Side-chain changes in a nanobody designed against an NTF2 family protein

The target is a nuclear transport factor 2 (NTF2) family protein, or one domain of it, from Alphaproteobacteria.

Target sequence: MRAEEYEARLRDAMLRGAVTELDELLSDDLIFTNQDGMRLSKSDDLAAHASGMLKIHTLDNCGAPEFRHLADATVVRIETEVTGSFDGQPFSGFFAYTRIWHREDERWKIIAGHCSPVTSGR

Starting nanobody, numbered sequentially rather than by an antibody scheme: QVKLEESGGGLVQAGGSLRLSCAASGSIGFISAMGWFRQAPGKEREFVADINRQSGSTYYADSVKGRFTIYRDNYKNTVYLQMNSLKPEDTAVYYCNARIVFYPVDYWGQGTQVTVSS

Predicted complex (target, then binder):
Amino acid sequence: MRAEEYEARLRDAMLRGAVTELDELLSDDLIFTNQDGMRLSKSDDLAAHASGMLKIHTLDNCGAPEFRHLADATVVRIETEVTGSFDGQPFSGFFAYTRIWHREDERWKIIAGHCSPVTSGR
Amino acid sequence: QVKLEESGGGLVQAGGSLRLSCAASGSIGFISAMGWFRQAPGKEREFVADINRQSGSTYYADSVKGRFTIYRDNYKNTVYLQMNSLKPEDTAVYYCNARIVFYPVDYWGQGTQVTVSS
């Protein structure tokens, strides 16, 4: 239940480009690997939103997310259909994400993530 | 915005060599990979080669393996395509491509003509 609430906050923050909320949800130690195998930091992600260049229009879950709960971490696997624009160029795609939420004091923050493209054959 | 400027195309005899260059400018901090595609008259654009910006890992189309080499210089903003043992079937407009770290957004250059005469 709580993991689903954090995932919903992340989705909403991405849709709104809410840099302050994203800053709260992302660990300063974030390790993220994108769909091309490139490593991104928290500051890379925040800069894309803050610049206004990255705009997310839709983020729709494809099927049920999977959760693995540990003592102070939760692993999430989710498939998402996304549409948006970057620097005015439209994009869309299907992606599978694995995210690790880690408990930091009384807050949960994403410390690691990986994104892979999914073929949309349907 | 990202701007890609190709150069180095031209006319060359079969068996010859050319080196293409692609300089990226603008919001280049968001580029995850750069590469080359080509399009011959009446054909679809086809992948040639690309290179990952961080790791330097490369990938080639089977038709060019062993003859073409993609690499970047020490400045990170320019990629090159060394084309050796050129064949008439390599004749095409060569396009530089840059992929963005966030979602599948691509930028394209205007293209540079490569013509290989027999």

All structures and binding outcomes described here are computed, and none is measured.

Round 1 changes Arg99 to Asn in CDR3 of the starting nanobody, which serves as the reference. The model cannot place this reference reliably on the target, so Arg99 has no assignable contacts. The change is predicted to be neutral for binding and is not kept. The placement remains uncertain, leaving the role of the positive charge unresolved.

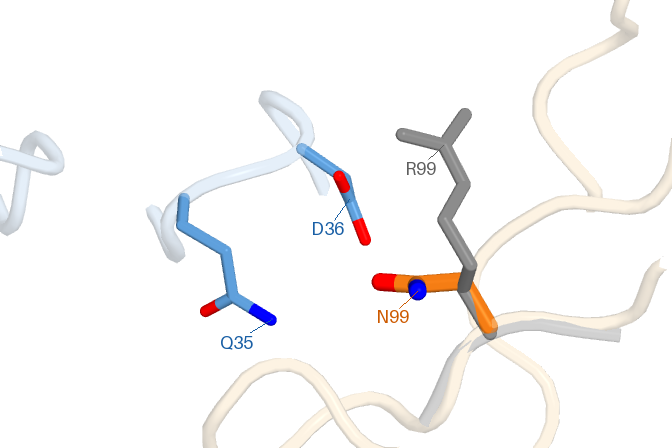
Arg99 to Asn with target Gln35 and Asp36, showing the old side chain in gray, the new one in orange and target residues in blue. In every panel, a dashed line is a polar contact in that particular model; a bond that most other predictions lack is treated as absent in the text.

Round 2 changes the neighboring Ile100, also without defined contacts, to Gly. Given this change, the nanobody is expected to bind about as well as before, and Ile100 stays. The glycine only grazes target Gln35 and Asp36, apparently adding little.

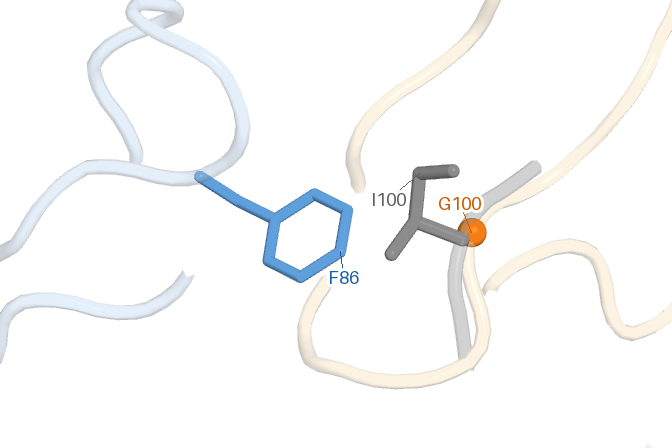
Ile100 to Gly, with target Phe86.

Round 3 pairs Ile100 to Leu with Val101 to Asn, at CDR3 positions whose partners are still undefined. When both are introduced, predicted binding is essentially unchanged, and neither is kept. No dependable binding mode emerges to explain the result.

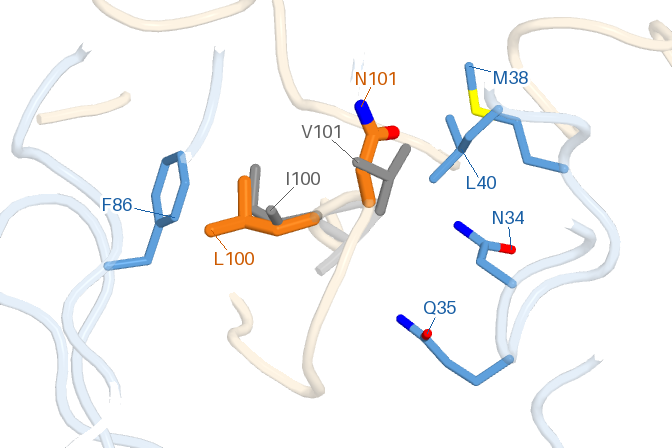
Ile100 to Leu and Val101 to Asn, with target Asn34, Gln35, Met38, Leu40 and Phe86.

Round 4 changes Pro104 to Gln, further along the same unplaced loop. This leaves the nanobody a stronger predicted binder, and the variant becomes the reference. The complex now has a defined arrangement, with Gln104 against target Gln35, Phe95 and Pro117. Proline restricts the backbone and lacks an amide hydrogen, so its removal may let CDR3 settle, while the longer glutamine may add useful packing.

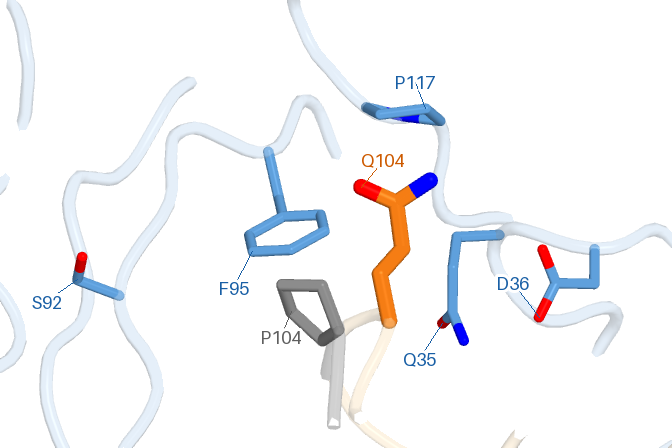
Pro104 to Gln, with target Gln35, Asp36, Ser92, Phe95 and Pro117.

Round 5 changes Phe102 to Trp. In the reference, this CDR3 ring sits among target Leu40, Ala48, Leu54 and Phe86. The change is predicted to be detrimental to binding and is dropped. Tryptophan retains those partners and also reaches target Asp45, which suggests that the larger ring fits less comfortably in a hydrophobic site already filled by phenylalanine.

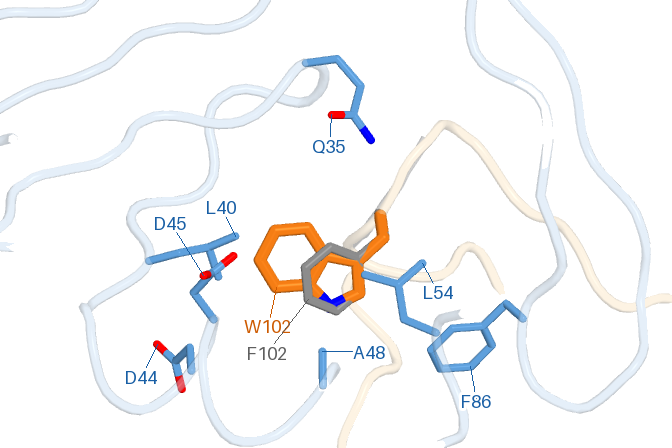
Phe102 to Trp, with target Leu40, Asp45, Ala48, Leu54 and Phe86.

Round 6 combines Tyr103 to Trp and Tyr107 to Arg, both in CDR3. Tyr103 rests on a hydrophobic surface formed by target strand residues Leu54, Ile56, Val82, Phe91 and Phe95. Tyr107 hydrogen bonds to the backbone of target Phe86 and touches Gln89. With this pair, the nanobody is expected to bind far worse, and both changes are discarded. The model can no longer position it reliably. Crowding by Trp103 is plausible, but this round cannot separate the two effects.

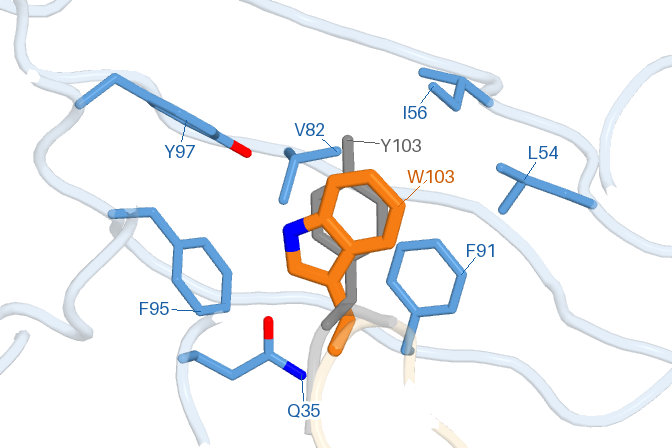
Tyr103 to Trp, with target Leu54, Ile56, Val82, Phe91, Phe95 and Tyr97.

Round 7 changes Arg99 to Gly, at a residue that now forms a salt bridge with target Asp36. When glycine is introduced, predicted binding is weakened, so Arg99 remains. The docking becomes uncertain, perhaps through loss of the charge pair or added loop flexibility. The neutral result with asparagine in round 1 came from a reference with no established salt bridge to lose.

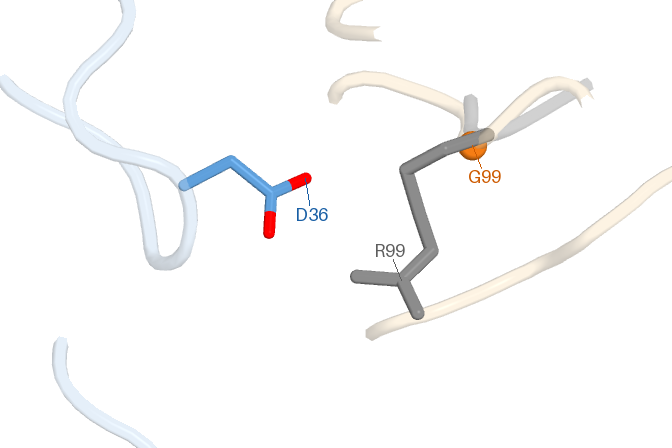
Arg99 to Gly, with target Asp36.

Round 8 makes the changes Phe30 to His in CDR1 and Gln104 to Phe in CDR3. Phe30 lies against target Ala47, Ala48, Met53 and Phe86, and Gln104 against Gln35, Phe95 and Pro117. The pair leaves the nanobody a much weaker predicted binder and is rejected. No reliable arrangement survives. A polar ring on a nonpolar patch and a bulky ring beside target Gln35 could each be responsible.

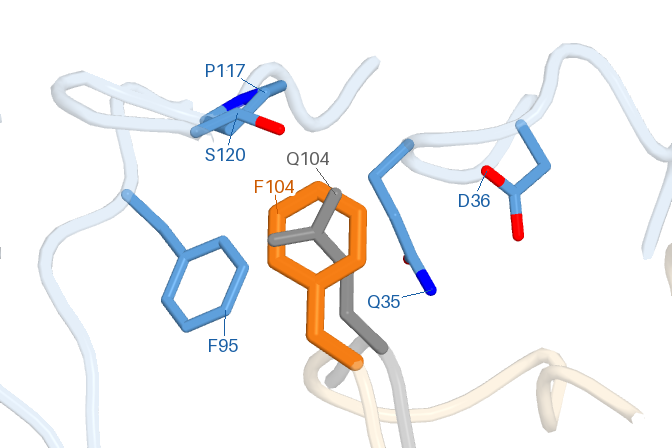
Gln104 to Phe, with target Gln35, Asp36, Phe95 and Pro117.

Round 9 changes Ser32 to Leu in CDR1, where the serine touches Met38 of a target loop. Relative to the reference, this is predicted to be detrimental to binding, and serine is retained. Leucine contacts both Met38 and Asp36 of the target. The extra bulk may crowd that loop.

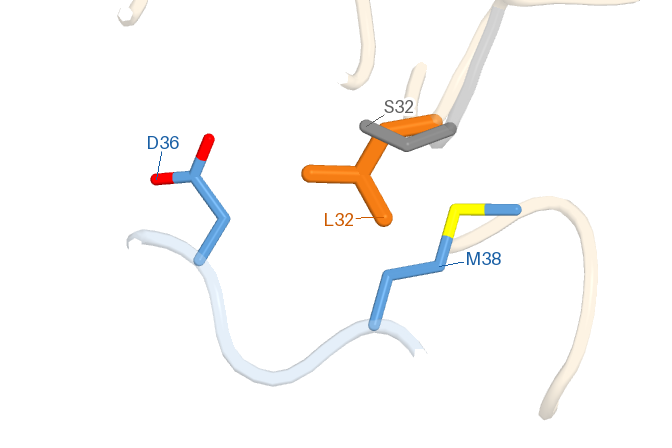
Ser32 to Leu, with target Asp36 and Met38.

Round 10 changes Val101 to Leu. The valine touches target Leu40, and its backbone hydrogen bonds to target Asn34 and Gln35. Given leucine, the nanobody is predicted to bind better, and this design becomes the reference. The backbone bonds persist while the side chain contacts target Asp44 instead of Leu40. Nanobody Asn52, Arg99 and Phe102 gain packing against target Met38, Asp36 and Asp45, respectively, although nanobody Gln54 leaves Met38 and Tyr107 loses its bond to Phe86. Leucine's longer reach may seat CDR3 more snugly.

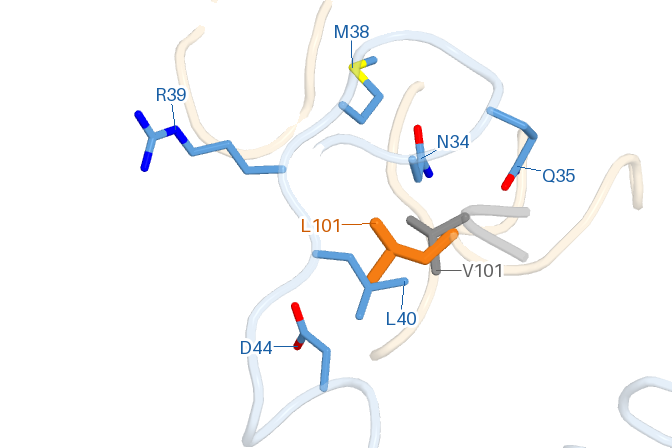
Val101 to Leu, with target Asn34, Gln35, Met38, Leu40 and Asp44.

Round 11 couples Ala33 to Lys in CDR1 with Asp106 to Glu in CDR3. Ala33 only brushes target Met38, and Asp106 has no consistent partner. When both are introduced, predicted binding improves, and both enter the reference. Glu106 makes a backbone hydrogen bond to target Gln89, while Lys33 shows no persistent contact here. Nanobody Ser27 gains a hydrogen bond to target Asp87 as Tyr107 loses one. The loops may shift slightly, but the contacts do not explain the gain or assign it to either change.

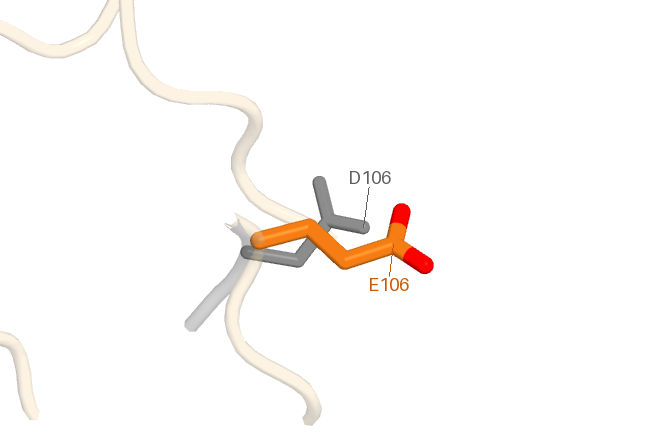
Asp106 to Glu, with no target residue near enough to be drawn.

Round 12 joins Gly29 to Ile in CDR1 with Tyr107 to Arg. Gly29 has no regular target contact, and Tyr107 leans on target Gln89. The pair leaves the nanobody a stronger predicted binder and is carried forward. Arg107 forms a salt bridge with target Asp87, whereas Ile29 makes no lasting contact. Nanobody Gln104 trades packing on target Phe95 for contact with Gln35 and a hydrogen bond to Asp36, while the Ser27 bond to Asp87 and the Leu101 bond to Gln35 disappear. The charge pair is an attractive explanation, though an indirect effect of Ile29 is possible. The result also points toward Trp103 as the problem in round 6, albeit in a different background.

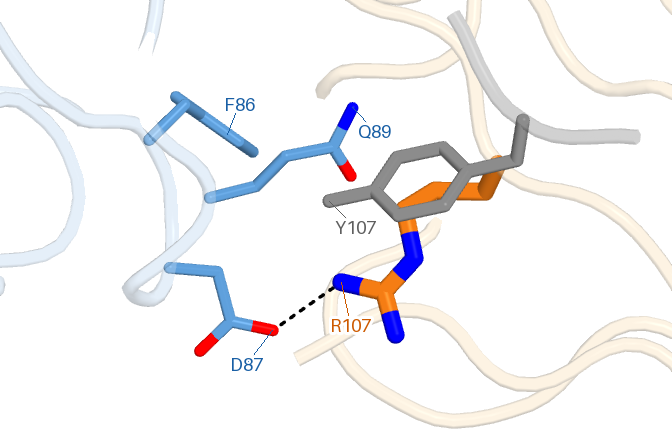
Tyr107 to Arg, with target Phe86, Asp87 and Gln89.

Round 13 changes Ile100, which now rests on target Phe86, to Val. This is predicted to be neutral for binding, and the reference stands. Valine keeps the Phe86 contact, suggesting that isoleucine's extra carbon matters little. New hydrogen bonds from nanobody Arg107 to target Gln89 and the Asp87 backbone bring no evident benefit.

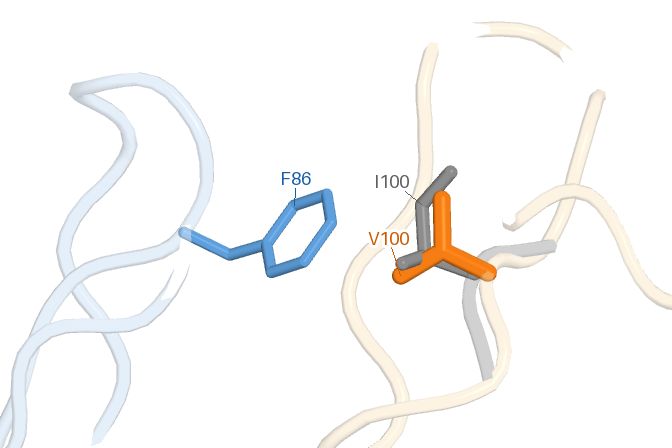
Ile100 to Val, with target Phe86.

Round 14 changes Leu101 to Ile. The leucine contacts target Asp44 and bonds through its backbone to Asn34. Given isoleucine, the nanobody is expected to bind far worse, so leucine stays. The backbone bond remains, but the side chain lies against target Met38 and Leu40. Nanobody Phe102 loses target Leu40 and Asp45, and Lys33 loses a contact it makes with Met38 in the reference. Isoleucine, like valine, branches next to the backbone, and this shape may displace the neighboring Phe102 ring.

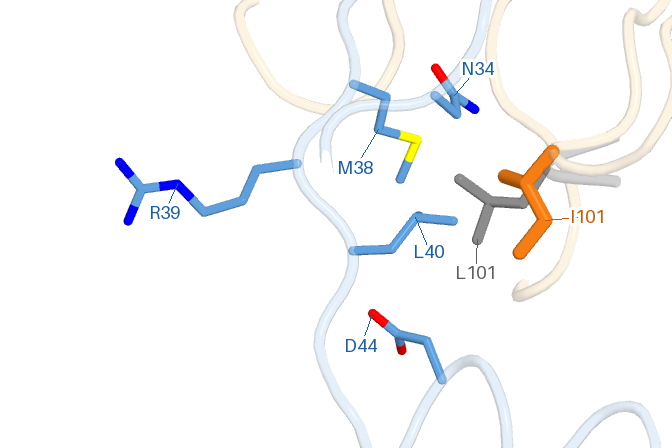
Leu101 to Ile, with target Asn34, Met38, Leu40 and Asp44.

Round 15 changes Ser32, still touching target Met38, to His. When histidine is introduced, predicted binding is weakened, and the change is set aside. His32 contacts target Met38 and Asp36 and hydrogen bonds to the latter, but nanobody Lys33 loses Met38. The new bond apparently fails to offset the added bulk.

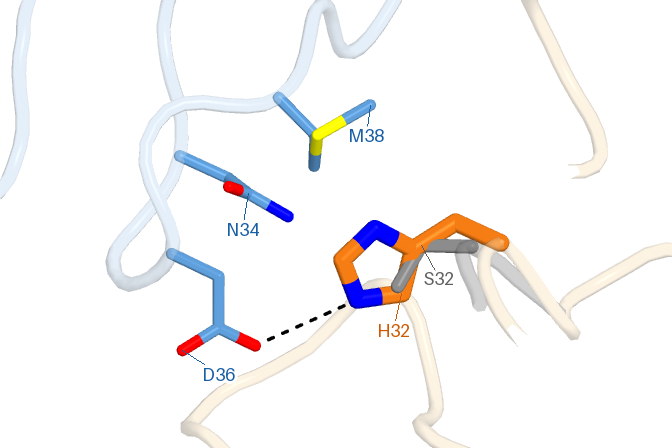
Ser32 to His, with target Asn34, Asp36 and Met38.

Round 16 changes the same Ser32, beside target Met38, to Tyr. This leaves the nanobody a weaker predicted binder and is not adopted. Tyrosine also touches Met38 and bonds to Asp36, while nanobody Lys33 and Asn52 lose Met38 and Arg99 loses its packing on Asp36. Leucine, histidine and tyrosine differ in polarity but are all larger than serine, so limited space is the simplest inference.

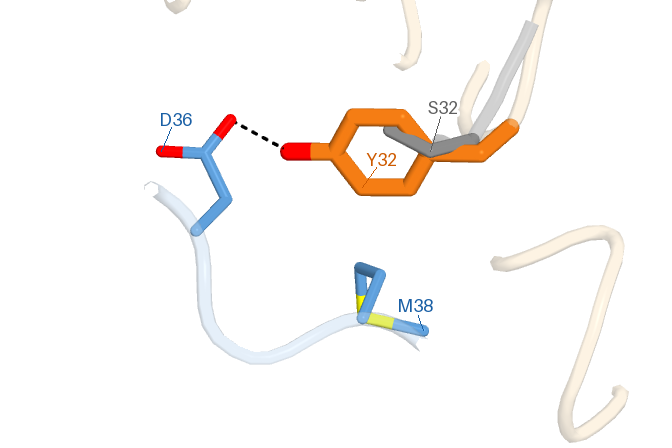
Ser32 to Tyr, with target Asp36 and Met38.

Round 17 combines Arg99 to Tyr with Phe102 to Val. Arg99 packs and pairs with target Asp36, and Phe102 contacts target Leu40, Asp45, Ala48, Leu54 and Phe86. Together the changes are predicted to be very detrimental to binding, and neither is kept. The model loses any dependable placement. Removing the salt bridge and underfilling the hydrophobic site may both contribute.

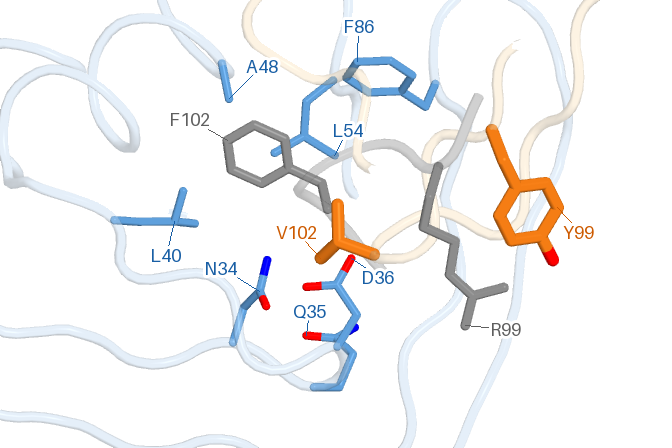
Arg99 to Tyr and Phe102 to Val, with target Asp36, Leu40, Ala48, Leu54 and Phe86.

The best design is the reference from round 12, carrying Ile29, Lys33, Leu101, Gln104, Glu106 and Arg107. It is predicted to bind far better than the starting nanobody, with a confidently modelled interface.

Final sequence: QVKLEESGGGLVQAGGSLRLSCAASGSIIFISKMGWFRQAPGKEREFVADINRQSGSTYYADSVKGRFTIYRDNYKNTVYLQMNSLKPEDTAVYYCNARILFYQVERWGQGTQVTVSS

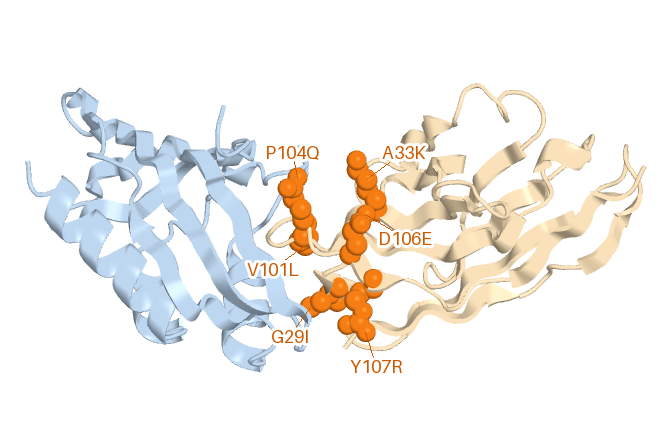
The final complex, with the target in pale blue, the nanobody in pale orange and side chains that differ from the start as orange spheres.

Against this target, the predictions favor an aromatic center supplied mainly by CDR3. Nanobody Phe102 fills the site around target Leu40, Ala48, Leu54 and Phe86, and Tyr103 covers the adjoining strands and hydrogen bonds to Tyr97. Nanobody Phe30, Ile100 and Val105 add nonpolar contact around target Phe86, with valine also tolerated at position 100. Around this center, the predictions favor leucine at nanobody position 101, glutamine at 104, and arginines at 99 and 107 facing target Asp36 and Asp87. Support for Phe30, Tyr103 and Arg107 comes only from contacts and paired changes, and the separate contributions of Ile29, Lys33 and Glu106 are unresolved.

The predictions argue against tryptophan at nanobody position 102 and probably 103, proline at 104, glycine at 99, branching next to the backbone at 101, and bulky replacements for Ser32. At these tight sites, a side chain of the right shape appears to matter more than an added contact.